A lone glutamate sits among tyrosines, phenylalanines and a methionine at this site on a cyclophilin-like domain-containing protein from Bacilli. The binder is a nanobody, with three binding loops called CDR1, CDR2 and CDR3. All structures here are models, and the changes in binding are estimates that no experiment has tested.

Target sequence: MSKILLTVNGETFRATLESNHAVEAFLNRLPIVIKMNEMNGNEKYYDFSEGFPTESERVDRVKSGELMLFGSNTLVLFYKNFSTAYTYTRLGALDNLSNLAKVLGRKDVSVKIEQE

Starting nanobody: EVQLVESGGGVVQPGGSLRLSCAASGFTLSVNPMYWYRQAAGIERELIAAIYRYNKTTYVDSVKGRFTISRDNSENTMYLQMNSLRAEDTGLYYCARGPEGGQDVTIRASNVDSWGQGTLVTVSS

Modelled complex:
């Protein structure tokens, strides 16, 4: 299981990633600094210019700290728990959620992502 | 109760611009795929632009590069910016809502769950 670090607003979160082809391709893009867009007070997202391999599945409920791929090129970090009818490819989840929502805030946010 | 109210239609000369608005109530606009359709006289409504989850957009070829769909979640309003208008763009413009979880780019009118009343755009020569 690969580990990554997300640094945002001076705070660093470790995430544990799944073992799949999308994760493999995602790791090859690191390190990166991206500006993630705010949506709905639940999630941040970022569109990559090139797509990834996908294994989209129904998730029914998302949990704060989950990292997923929507379609072929949109990285999503959830920071609330809620139900969804959309499908995603699972990438991983943050190991520790302390103050995640507060740290992310309700606006677009710059995130540094790197392999541990 | 879901309501969609279009506005911004009017009369404009060829080459001109208009911005249409679709004010949504009864749901959070960003949750559903949203569409603009247009209907010329004697023709079925046609999809011309769509905005999906995470602001992904799709346009039919005849409007690509001239029209821009967007939305403002704080106003719960969708927009269609129409530039370089042509006589063939004349028609009644509808906003429409697709079902939550809709997977996108091949939306038929039969999959729309809510329609607005329409706003008339006339491009006069």
């Amino acid at each position: 299981m690969s580990k990554i670090l997300l640094t945002v607003n001076g705070e660093t979160f470790r995430a544990t990633l799944e073992s799949n082809h999308a994760v493999e391709a995602f790791l090859n893009r690191l390190p990166i600094v991206i500006k993630m867009n705010e949506m709905n007070g639940n999630e941040k997202y970022y569109d990559f210019s090139e797509g990834f391999p996908t294994e989209s599945e129904r998730v029914d409920r998302v949990k704060s700290g989950e990292l997923m791929l929507f379609g072929s090129n949109t990285l999503v970090l959830f920071y609330k728990n809620f139900s969804t009818a959309y499908t995603y490819t699972r990438l991983g989840a943050l190991d520790n959620l302390s103050n995640l929502a507060k740290v992310l805030g309700r606006k677009d946010v710059s995130v540094k992502i790197e392999q541990e | 109760e879901v309501q969609l109210v279009e506005s911004g239609g009017g009369v404009v000369q060829p080459g001109g611009s208009l911005r249409l608005s679709c004010a949504a109530s009864g749901f959070t606009l960003s949750v559903n795929p949203m569409y603009w359709y247009r209907q010329a006289a004697g023709i079925e409504r046609e999809l011309i632009a769509a905005i999906y989850r995470y602001n992904k957009t799709t346009y039919v070829d005849s409007v690509k590069g001239r029209f821009t769909i967007s939305r403002d979640n704080s106003e719960n309003t969708m927009y269609l910016q129409m530039n370089s208008l042509r006589a063939e763009d004349t028609g009644l413009y509808y906003c429409a809502r697709g079902p939550e979880g809709g997977q996108d780019v091949t939306i038929r009118a039969s999959n729309v769950d809510s329609w607005g009343q329409g706003t008339l755009v006339t491009v006069s020569s």

Numbering runs sequentially along each chain rather than by an antibody scheme. The glutamate is target E43, on a strand facing the binder's CDR2. Each trial makes substitutions in the template, the best nanobody so far.

## Trial 1: V31I

Problem: What does V31I, a slightly larger side chain in CDR1, do?

Solution: Predicted affinity holds steady, and the template keeps V31. Either residue hydrogen bonds to target Y86 through its backbone, which probably explains why an extra carbon matters little.

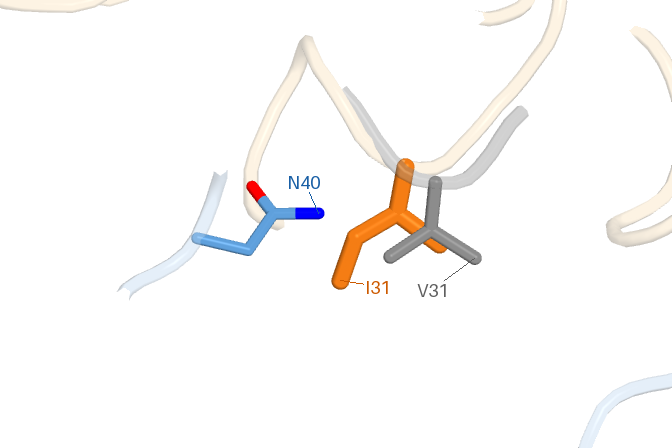
V31I is shown near target N40, with the old side chain gray, the new one orange and the target blue. Only one of the repeated predictions is pictured each time, with dashes for its possible hydrogen bonds; the description keeps to bonds found in a majority of the models.

## Trial 2: S110P

Problem: How does S110P, which restricts the CDR3 backbone, fare?

Solution: There is little change in predicted affinity, so S110 stays. Neither serine nor proline makes lasting contact with the target.

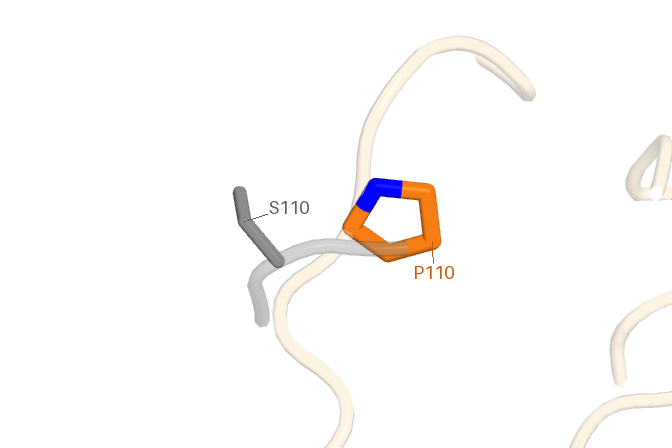
S110P is shown with the old binder laid onto the new pose and no target residue nearby.

## Trial 3: Y54V

Problem: What follows from Y54V in CDR2?

Solution: Predicted affinity falls sharply, and Y54 is retained. The tyrosine lies against target M39, E43, Y45, F70, T74, V76 and Y88, hydrogen bonding to E43 and Y88. The variant cannot be placed reliably, but valine is presumably too short to fill this pocket, and it has no hydroxyl.

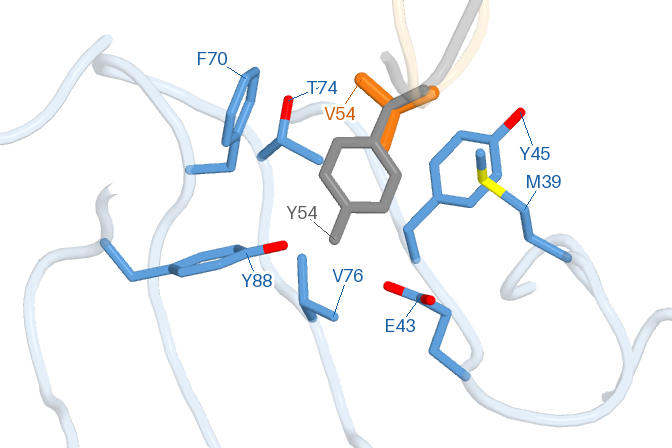
Y54V is laid onto the earlier pose among target M39, E43, Y45, F70 and Y88.

## Trial 4: R53Y

Problem: What if R53Y trades a charge for a ring in CDR2?

Solution: Predicted affinity rises, and Y53 enters the template. Arginine forms a salt bridge with target E43 and rests against M39, F70 and Y86. Tyrosine lies against target M39, E43 and Y86, hydrogen bonding to N40 and E43. A ring with a polar tip seems to suit this partly greasy, partly polar patch.

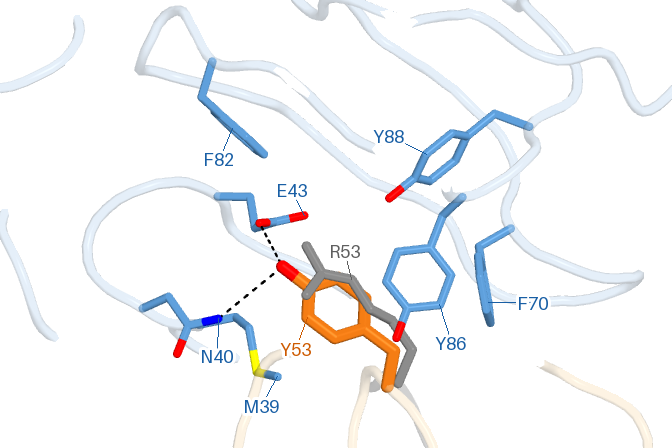
R53Y is shown with target M39, N40, E43, F70 and Y86.

## Trial 5: Y53W, Y54W, G102A

Problem: How do Y53W and Y54W in CDR2 combine with G102A in CDR3?

Solution: A steep fall in predicted affinity leaves the template as it is. Both tyrosines lose the hydroxyls that bond to target E43, whereas binder G102 only grazes target Y86. Tryptophan may also be too bulky, but the pose is uncertain and no single substitution can be blamed.

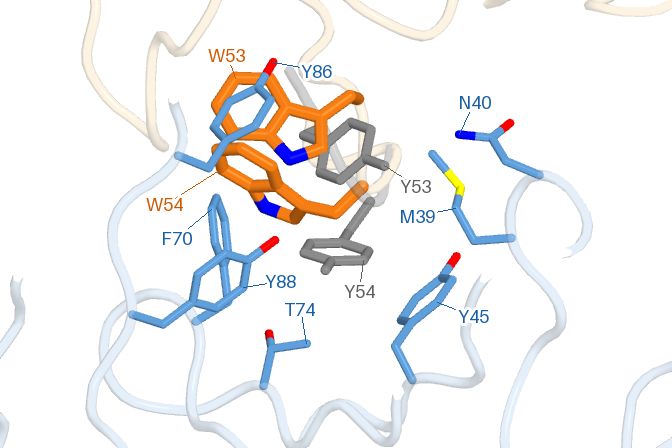
Y53W and Y54W are laid onto the earlier pose beside target M39, Y45, F70 and Y86.

## Trial 6: V31Y, P33W, G101F

Problem: What comes of V31Y and P33W in CDR1 with G101F in CDR3?

Solution: Predicted affinity falls a long way, and none is kept. In the template, the V31 backbone bonds to target Y86, while P33 and G101 just brush that residue. Three added aromatic side chains may crowd the target's loop, though there is no dependable pose to confirm it.

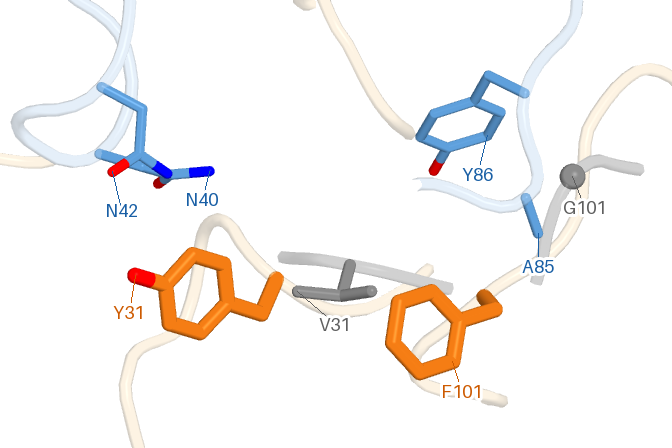
V31Y and G101F appear with target N40, N42, A85 and Y86.

## Trial 7: Y53R, G102D

Problem: What happens when Y53R in CDR2 accompanies G102D in CDR3?

Solution: Predicted affinity is about level, and the template stands. R53 regains the salt bridge to target E43 but loses the bond to N40. Binder D102, like glycine, only skims target Y86. Nearby, binder E100 and Q103 gain hydrogen bonds to the target backbone at A85 and T87 respectively. The two substitutions may offset each other.

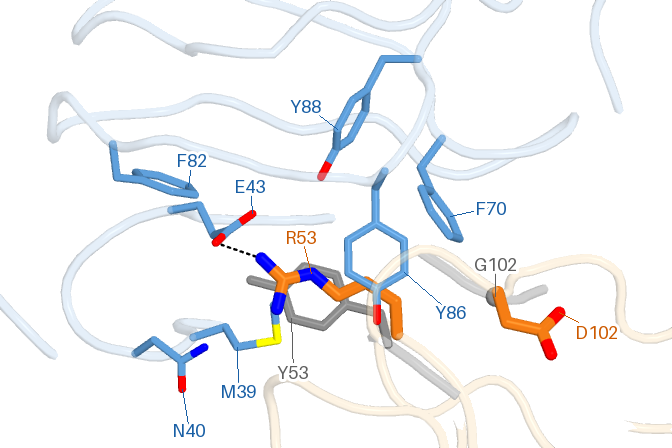
Y53R and G102D are shown with target M39, N40, E43, F70 and Y86.

## Trial 8: K56R, Q103Y

Problem: What is the effect of K56R in CDR2 plus Q103Y in CDR3?

Solution: Predicted affinity barely moves, so neither is adopted. Position 56 gives up its salt bridge to target D47, keeps its bond to T74, and adds bonds to N73 and the F70 backbone. Position 103 loses touch with target F70, while binder N55 gains a bond to target Y45. Gains and losses plausibly cancel.

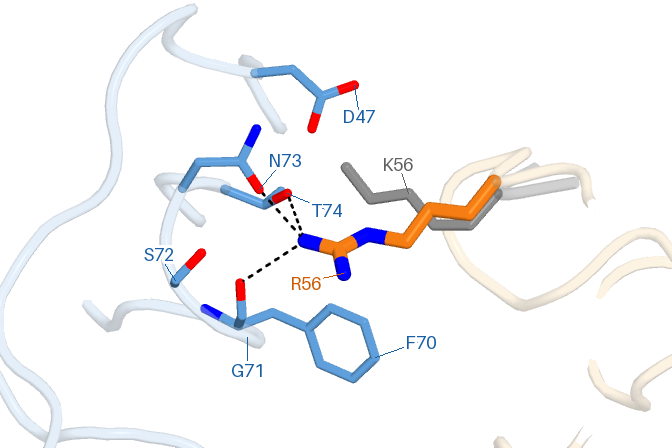
K56R is drawn beside target D47, F70, N73 and T74.

## Trial 9: Y53W, Y54F, G101R

Problem: Where do Y53W and Y54F in CDR2, with G101R in CDR3, lead?

Solution: Predicted affinity falls heavily, and the template is unchanged. Both hydroxyls that bond to target E43 disappear, and a long charged side chain replaces a glycine skirting target A85 and Y86. Any of these could contribute, and the model gives no trustworthy placement.

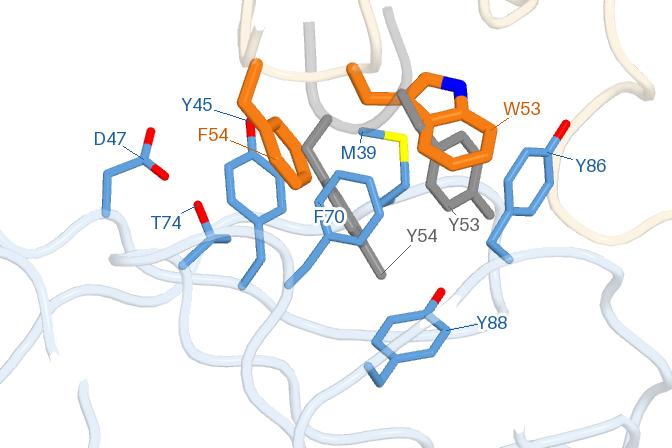
Y53W and Y54F appear among target M39, Y45, F70, Y86 and Y88.

## Trial 10: Q103N

Problem: Does Q103N, a shorter amide in CDR3, make a difference?

Solution: Predicted affinity stays much the same, and Q103 remains. Asparagine keeps the contact with target F70 and adds hydrogen bonds to T87. Such bonds may merely replace ones made with water.

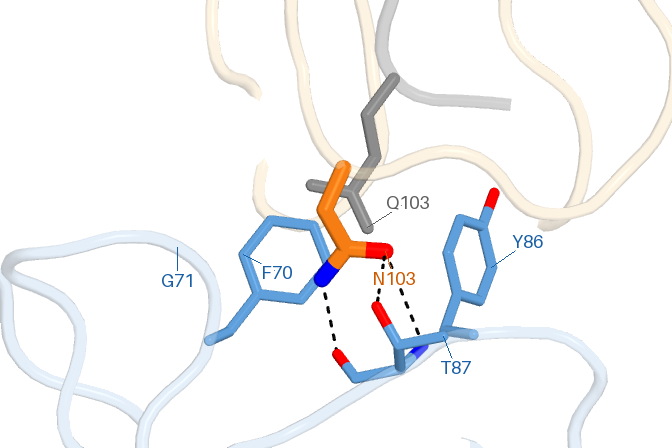
Q103N is shown with target F70, G71, Y86 and T87.

## Trial 11: G102D, I107F, N111D

Problem: How does the design respond to G102D, I107F and N111D, all in CDR3?

Solution: A rise in predicted affinity carries all three into the template. Position 102 still only grazes target Y86, and positions 107 and 111 have no stable target contact before or after. Binder Q103, however, now leans on target Y86 and bonds to the T87 backbone. Those contacts also accompany G102D in trial 7, suggesting that the aspartate helps arrange the loop, although this trial cannot divide the credit.

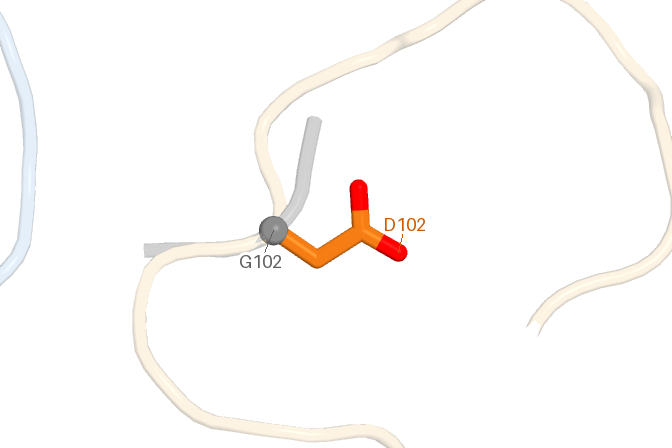
G102D is shown with no target residue close enough to draw.

## Trial 12: Y53F

Problem: What does Y53F, which removes a CDR2 hydroxyl, do?

Solution: Predicted affinity falls, so Y53 stays. Phenylalanine rests against target M39, F70 and Y86 but cannot hydrogen bond to N40 or E43. Elsewhere, binder E100 loses its packing against target A85, while binder K56 and G101 gain hydrogen bonds. The hydroxyl appears to supply something the ring alone cannot.

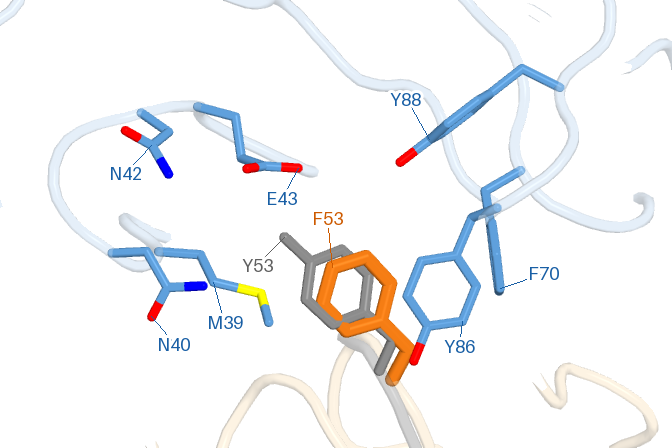
Y53F is drawn with target M39, N40, E43, F70 and Y86.

## Trial 13: Y53R

Problem: How does Y53R in CDR2 fare by itself?

Solution: With arginine, predicted affinity falls, and the template keeps tyrosine. The salt bridge to target E43 returns, but the bond to N40 and the packing against E43 go. This supports the inference that G102D masks a cost in trial 7.

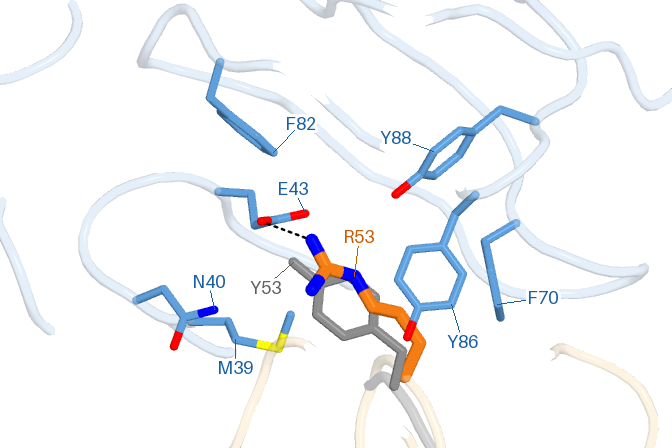
Y53R appears beside target M39, N40, E43, F70 and Y86.

## Trial 14: E100W

Problem: What if E100W swaps an acid for a large aromatic in CDR3?

Solution: Predicted affinity is essentially unchanged, and E100 stays. Glutamate lies against target A85 and Y86, and tryptophan extends that contact to S83 and T84. Covering more of this loop apparently adds little.

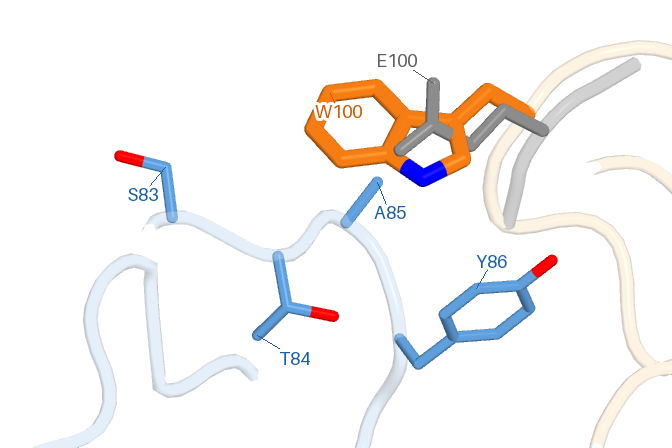
E100W is shown along target S83, T84, A85 and Y86.

## Trial 15: T57I, D111N

Problem: What results from T57I in CDR2 with the reversion D111N in CDR3?

Solution: Predicted affinity rises, and the template takes both. Neither position touches the target consistently, before or after. Binder N55 gains a hydrogen bond to target Y45, but that bond also appears in trial 8 without a net gain, so the contacts do not fully explain the result.

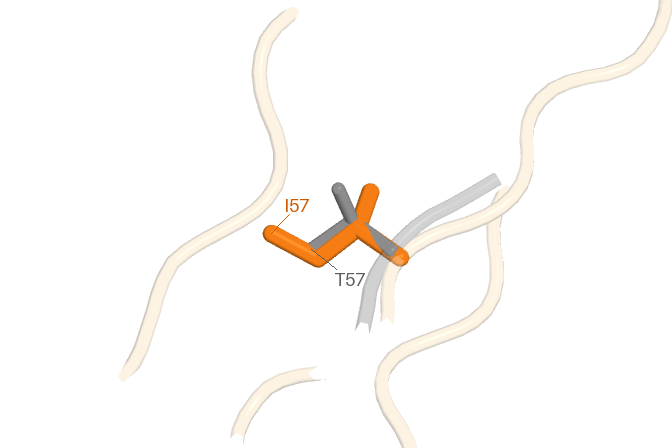
T57I is shown with no target residue near enough to include.

## Trial 16: V31F, Y53R

Problem: What do V31F in CDR1 and Y53R in CDR2 do together?

Solution: The fall in predicted affinity is large, and neither is kept. F31 retains the backbone bond to target Y86 and presses against N40. R53 forms its salt bridge with target E43 but loses M39 and N40, and binder K56 comes away from target F70. Arginine alone costs less in trial 13, so the bulk of F31 may add to the penalty, though the templates differ.

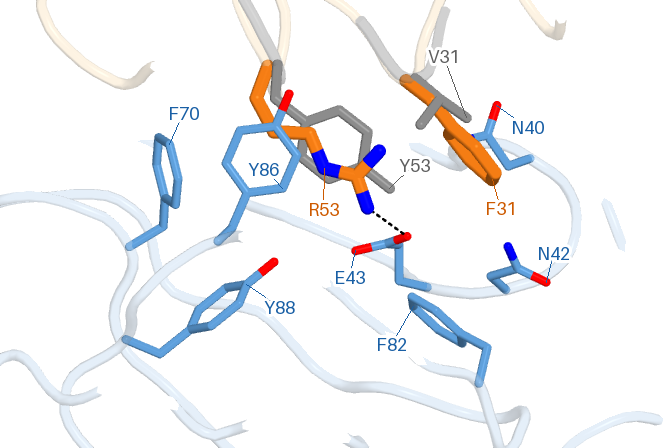
V31F and Y53R are drawn with target N40, N42, E43, F70 and Y86.

## The resulting design

The best design comes from trial 15 and carries R53Y, T57I, G102D and I107F. Its predicted affinity is far above the starting nanobody's, and its interface is modeled with moderate confidence.

Final nanobody: EVQLVESGGGVVQPGGSLRLSCAASGFTLSVNPMYWYRQAAGIERELIAAIYYYNKITYVDSVKGRFTISRDNSENTMYLQMNSLRAEDTGLYYCARGPEGDQDVTFRASNVDSWGQGTLVTVSS

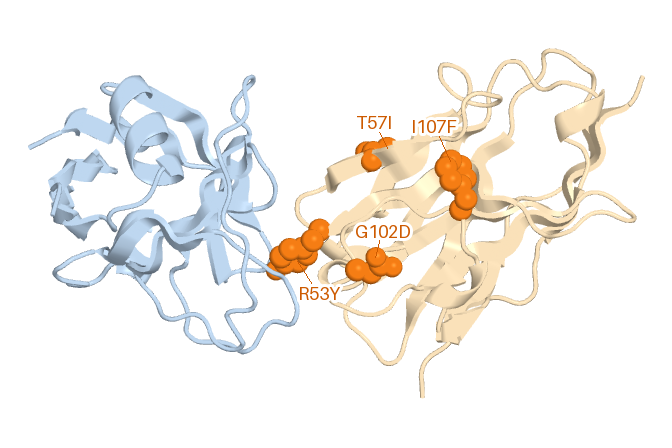
The final complex has the target in pale blue, the binder in pale orange and the side chains that differ from the start as orange spheres.

## What this target wants

The predictions favor two CDR2 tyrosines, Y53 and Y54, with their rings against the target's methionine and aromatic residues and their hydroxyls bonded to target E43. Beside them, the amide of binder N55 bonds to target Y45, and the positive K56 pairs with target D47. In CDR1, S30 bonds to target N40, while valine or isoleucine at 31 offers its backbone to target Y86.

CDR3 is more tolerant. E100 and Q103 meet the target's loop from A85 to T87, and they accept tryptophan and asparagine respectively without predicted gain. The favored design also has I57, D102 and F107, which make little or no contact and enter only alongside other substitutions.

The predictions argue against phenylalanine or arginine at binder position 53, valine at 54, and combinations that replace both tyrosines or load positions 31, 33 and 101 with large rings.